Q: The target is a 2Fe-2S iron-sulfur cluster-binding protein from Mycobacteriaceae. Its site mixes exposed hydrophobic side chains with charged groups and loop backbone. How can a small helical binder cover the greasy parts without stranding the polar ones?

Target: MTGPERGAAPVTHSVEVEPRGIILNAYDGEAIMGAAQRCGFHWPTLCNGDGTCSICWVEVKAGEQHLSPMQDGERETLELLSVRLRAGRAIRLACQARVEGDITVWKAGVRPRTAEEAERADVVDEPLAPGI

Starting binder: DIEEVLNNPKYKGPVEDMEDTVDQYREILRRDGDESDDDIEREVERYRRRLIRIIRRKYGEDS

Predicted starting complex, target first:
């Protein structure tokens, strides 16, 4: 009798990011933007996920019922965006909305990090020993 | 100066993020088809100026 396979692959959900057709895997309950960053993608943001920026928002094209309920803080930030932007469509903050099933979102500017971004400036080698 | 933010390489990453988001904002507003181009551009420019101020505050020389 073997023990249960604890720590086996966690439950993941598919996050399709249009228009580029990027597919992210998100852990259950993971924020959309957090999943992108963990998967090595750049996500447009100015607030680093504190829920107050007006950049990280997405249009949810499919699977809105698979996102965590909107909390008061997220709602308040979204109300700072134009009513026209939100009229008749689902807009969520990617740093706040947690993924609980497959979704499709529309977000411009999401892309793999470049080699330069992944490397970051000043990831330095060892110091050189000066001339002998 | 707004042109300083847009032209200074220091802000290149944040400005790209802003431009992508502003374009998406415009596209969504145009989808309704009932707004005049002038009204859309006025609203878009207001949003863009707000983002430029945020970029300057977060990445500015005075931070």
């Amino acid at each position: 009798m073997t023990g249960p396979e604890r720590g086996a692959a966690p439950v993941t959900h598919s996050v399709e990011v249009e228009p580029r057709g990027i597919i992210l895997n998100a852990y259950d309950g993971e924020a959309i933007m957090g999943a992108a960053q963990r998967c090595g993608f750049h996500w447009p943001t100015l607030c680093n996920g504190d829920g107050t920026c007006s950049i990280c928002w997405v249009e949810v094209k499919a699977g809105e019922q698979h996102l965590s309920p909107m909390q008061d803080g997220e709602r308040e930030t979204l109300e700072l965006l134009s009513v026209r932007l939100r009229a008749g469509r689902a807009i969520r903050l990617a740093c706040q909305a947690r993924v609980e099933g497959d979704i499709t979102v529309w977000k411009a500017g999401v892309r793999p990090r470049t080699a330069e971004e992944a490397e970051r400036a000043d990831v330095v080698d060892e110091p050189l020993a000066p001339g002998i | 100066d707004i042109e300083e933010v847009l032209n200074n390489p220091k802000y290149k990453g944040p400005v790209e993020d802003m431009e992508d988001t502003v374009d998406q904002y415009r596209e969504i507003l145009r989808r309704d088809g009932d707004e005049s181009d002038d009204d859309i551009e006025r609203e878009v420019e207001r949003y863009r100026r707000r983002l430029i101020r945020i970029i300057r505050r977060k990445y500015g020389e005075d931070s």

A: It begins with two helices against the site. One crosses the target's Trp57, while the other reaches the target's Leu46, Ile55 and Leu81. Every structure and binding effect here is computed, not measured in a laboratory.

Q: Each round changes the best binder so far, the incumbent. What does T21L+I28Q do?

A: Predicted affinity falls sharply. Binder Thr21 and Ile28 originally flank the target's Trp57. Enlarging one and making the other polar may spoil that fit, but the variant has no reliable pose to inspect.

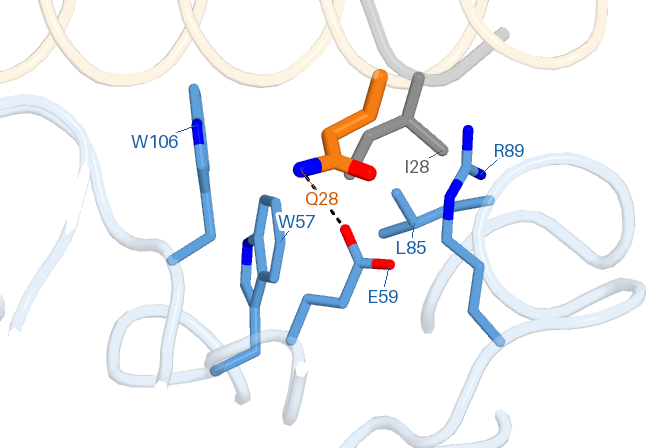
I28Q near target Trp57, Leu85 and Arg89, with the old side chain gray, the new orange and target residues blue. The close-ups each come from a single predicted structure, whose polar contacts are dashed; some don't hold up in repeat predictions, and the text doesn't count them.

Q: And L29Q+Y47M+I54A?

A: Predicted affinity holds about level. All three new side chains only graze the target, and binder position 47 loses its hydrogen bonds to target Ser54 and Trp57. New hydrogen bonds from binder Thr21 and Gln24 may compensate.

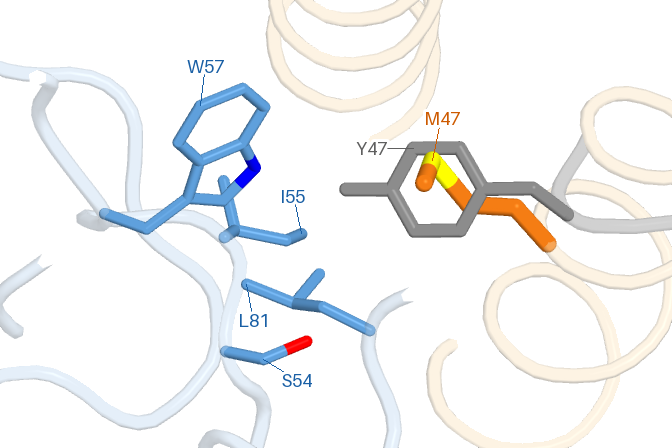
Y47M beside target Ser54, Trp57 and Leu81.

Q: What about Y25M+I54M?

A: The pair is predicted to stabilize the complex and becomes the incumbent. Binder Met25 keeps tyrosine's contacts with target Trp57 and Leu85 and adds Leu81 and Ser82, while binder position 54 shifts from target Leu46 to Cys53. Flexible methionines may follow this uneven surface better, though neither earns separate credit.

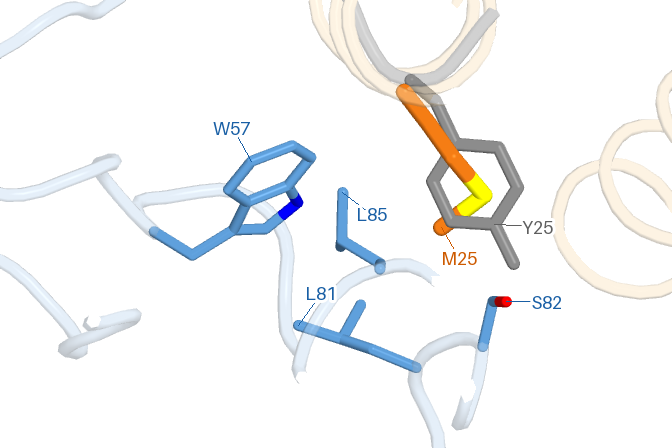
Y25M among target Trp57, Leu81, Ser82 and Leu85.

Q: How does D17V+M25L+M54F fare?

A: Predicted affinity falls. Binder Val17 finds hydrophobic contacts but cannot make aspartate's hydrogen bonds to target His42 and the Thr45 backbone. Binder Leu25 also loses target Trp57 and Leu81. These losses seem to outweigh the broader packing of binder Phe54.

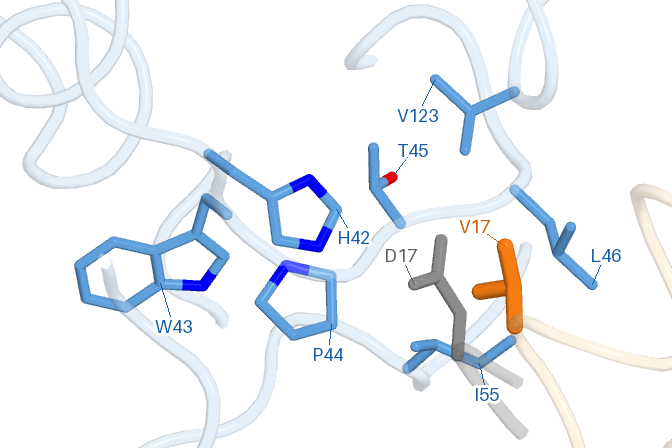
D17V near target His42, Thr45, Leu46 and Ile55.

Q: E35I+E43S?

A: There is little change in predicted affinity. Both binder glutamates give up salt bridges to target Arg84, though Ile35 still lies against it. Such pairs may be worth little where water competes for the charges.

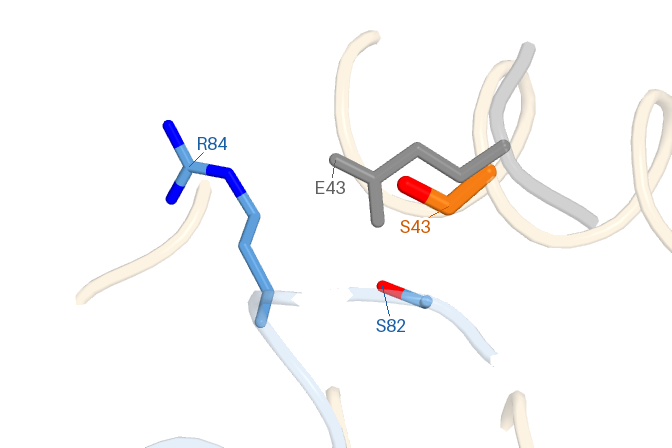
E43S beside target Ser82 and Arg84.

Q: What happens with Q24G+M25A?

A: The complex is predicted to be about as stable as before. Binder Gly24 gives up glutamine's hydrogen bonds to target Trp106 and Lys107, while Ala25 still reaches target Trp57 and Leu85. The contacts do not explain why so much trimming is tolerated.

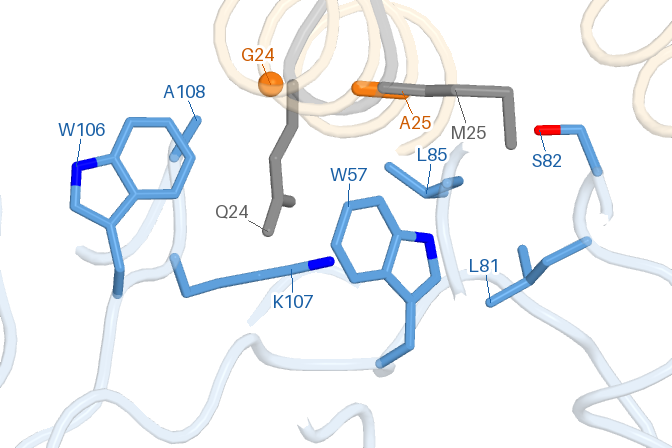
Q24G and M25A facing target Trp57, Leu85, Trp106 and Lys107.

Q: And D17L+Y47I+L51F?

A: These changes are predicted to destabilize the complex. Binder Leu17 keeps only the contact with target Pro44, Ile47 lacks tyrosine's hydrogen bonds, and Phe51 meets the same target Ile55 as leucine does. Hydrophobic contact apparently fails to repay the lost polar bonds.

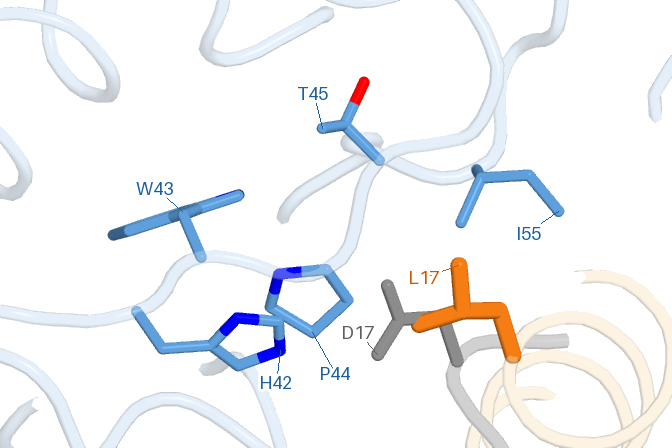
D17L beside target His42, Pro44 and Thr45.

Q: What does T21D+M25K do?

A: Predicted affinity drops steeply, and no trustworthy pose emerges. Both changes put charges where the incumbent rests on hydrophobic surface around target Trp57. The cost of stripping water from those charges is a likely reason.

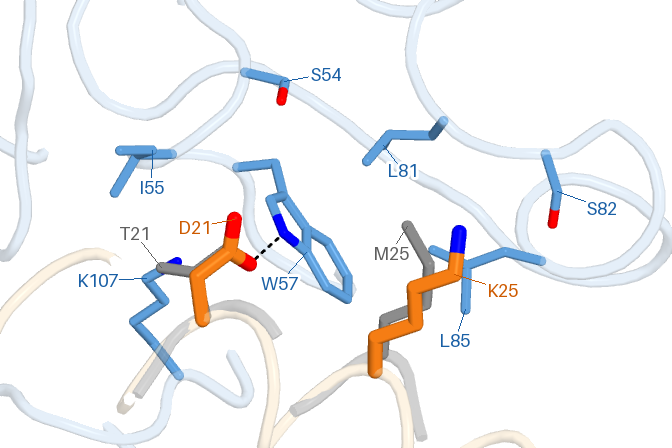
T21D and M25K near target Ile55, Trp57 and Leu85.

Q: Q24I+R50K?

A: Predicted affinity falls. Binder Lys50 touches target Leu80 as arginine does. Binder Ile24 loses glutamine's hydrogen bonds, but so does the tolerated glycine, so branched bulk is the likelier problem. Consistent with that, nearby binder Thr21 loses its hold on target Trp57 and the Ile55 backbone.

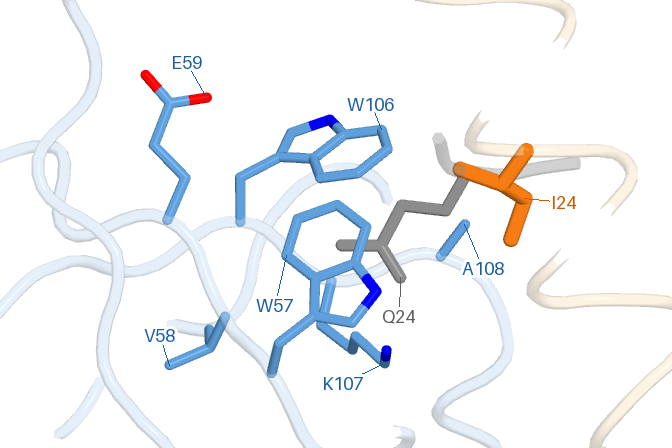
Q24I beside target Trp57, Trp106 and Ala108.

Q: How about D32E+L51I?

A: Predicted affinity is essentially unchanged. Binder Glu32 preserves the salt bridge to target Arg89, and Ile51 still sits against target Ile55. Similar chemistry appears to do the same job.

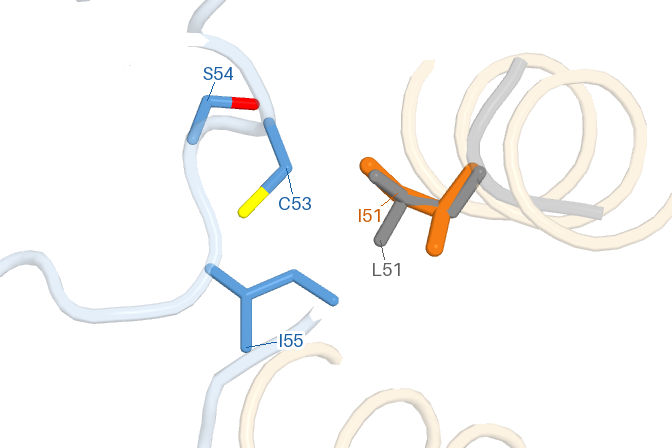
L51I near target Ser54 and Ile55.

Q: And D17V+T21M+Y47T?

A: The combination is predicted to destabilize the complex. Binder Met21 still covers target Ile55 and Trp57, but all three positions lose their hydrogen bonds, and short Thr47 only brushes target Leu80. The blame cannot be divided among them.

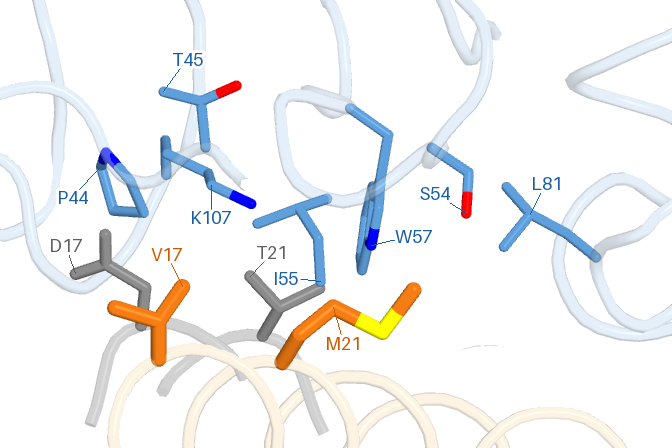
T21M and D17V near target Pro44, Thr45, Ile55 and Trp57.

Q: What comes of D17W+Q24F?

A: Predicted affinity falls. Both rings lie against the same patches as their predecessors, without the hydrogen bonds. Binder Glu27 and Ile28 also lose contact with target Trp106, suggesting that the bulk displaces the helix.

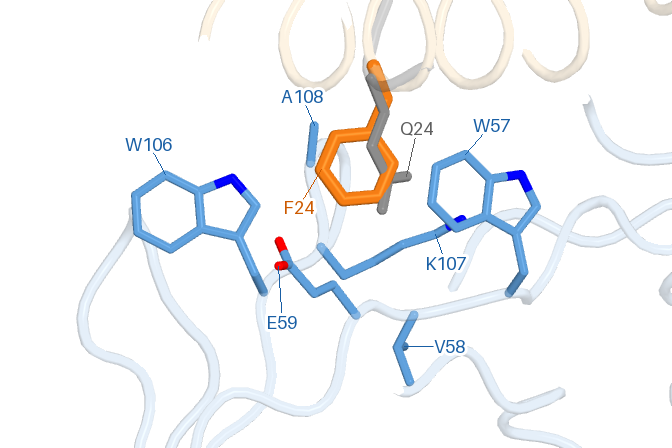
Q24F beside target Trp57, Trp106 and Lys107.

Q: D32T+I55T?

A: Predicted affinity stays about where it is. Binder Thr32 replaces the salt bridge to target Arg89 with a hydrogen bond, so a neutral partner may suffice. Binder Thr55 largely lets go of target Leu46, at no evident cost.

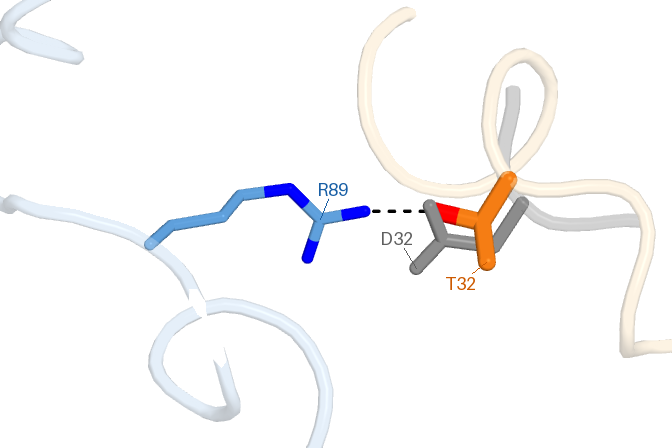
D32T next to target Arg89.

Q: What about E43D+E61P?

A: Predicted affinity rises, making this the incumbent. Binder Asp43 keeps the hydrogen bond to target Ser82 and the salt bridge to Arg84, and now packs against Ser82 too. Binder Asp39 also reaches that arginine. The shorter acid may seat the helix more snugly. Binder position 61 has no lasting target contact before or after, but proline could help by stiffening its loop.

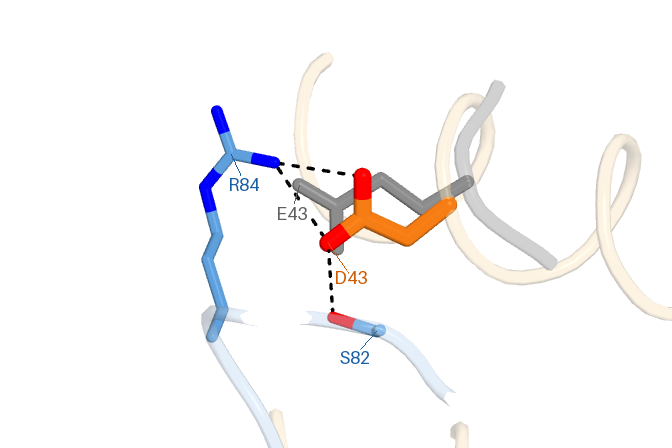
E43D beside target Ser82 and Arg84.

Q: And M25W+R31K+D43L?

A: Together they are predicted to destabilize the complex severely. Binder Trp25 loses target Trp57 and Leu81, perhaps because its ring fits poorly. Binder Lys31 drops arginine's salt bridge to target Glu59, and Leu43 abandons the polar bonds to target Ser82 and Arg84. The damage may be cumulative.

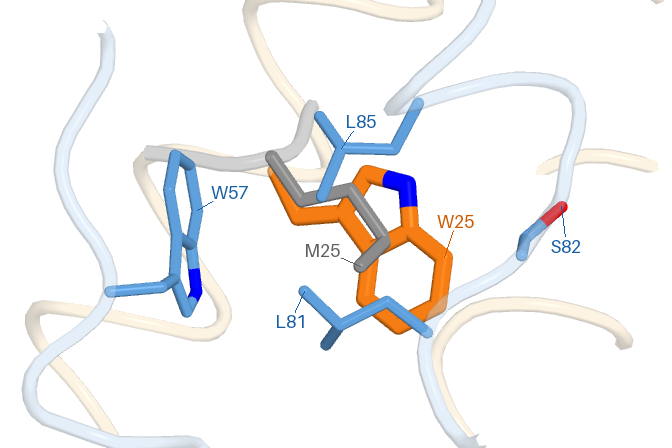
M25W among target Trp57, Leu81, Ser82 and Leu85.

Q: How does Q24G+E35Y+L51N fare?

A: Predicted affinity rises, and this takes over as incumbent. Binder Gly24 sheds glutamine's hydrogen bonds, Tyr35 lies against target Arg84 without the old salt bridge, and Asn51 still touches target Ile55. Binder Ile28 gains a backbone hydrogen bond to target Arg89, and binder Tyr47 now packs on target Trp57. Glycine may let the helices settle differently, and aromatic rings suit arginine's flat end, but no single change is isolated.

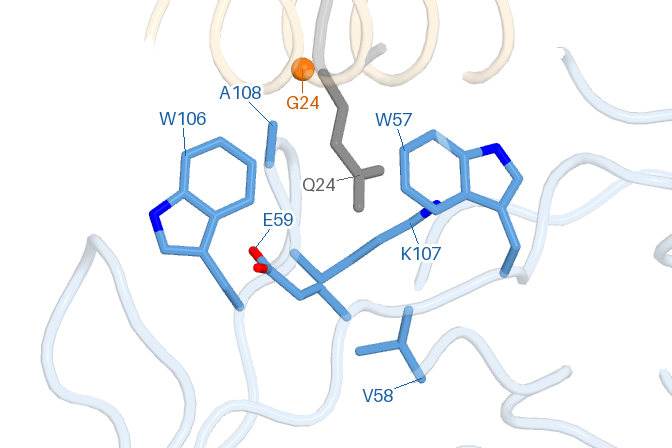
Q24G facing target Trp57, Trp106 and Ala108.

Q: Which design comes out best overall?

A: That one, carrying Y25M+I54M, E43D+E61P and Q24G+E35Y+L51N. Its predicted affinity is far above the starting binder's, and its modelled interface is confident.

Final binder: DIEEVLNNPKYKGPVEDMEDTVDGMREILRRDGDYSDDDIERDVERYRRRNIRMIRRKYGPDS

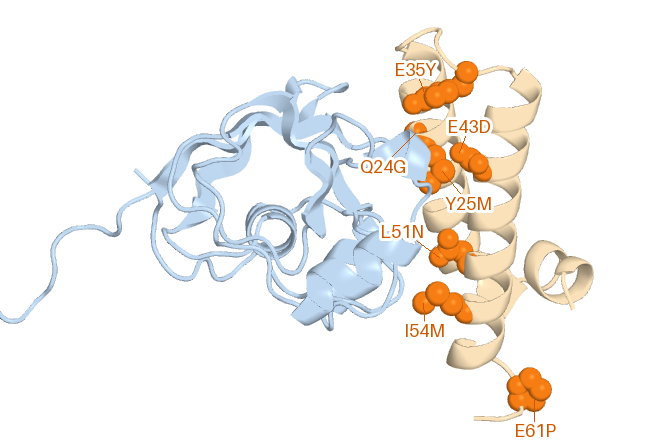
The final complex, with the target pale blue, the binder pale orange and side chains that differ from the start as orange spheres.

Q: So what does this target want from a binder?

A: The predictions favor uncharged packing around target Trp57 and Leu85, supplied by a small threonine at binder position 21, methionine at 25 and isoleucine at 28. Binder position 24 accepts glutamine or glycine.

Around that core, they favor binder Asp17 bonding to target His42 and Thr45, Asp43 meeting target Ser82 and Arg84, and Arg31 paired with target Glu59. Binder Tyr47 provides both packing and hydrogen bonds, though methionine is tolerated, and Met54 covers target Leu46 and Cys53. Binder positions 32, 35, 51 and 55 look more forgiving.

They argue against charges at binder positions 21 and 25, hydrophobic bulk at 24, tryptophan at 25, and replacing Asp17 or Thr21 with hydrophobic residues. Since the changes come in groups, each preference remains an inference.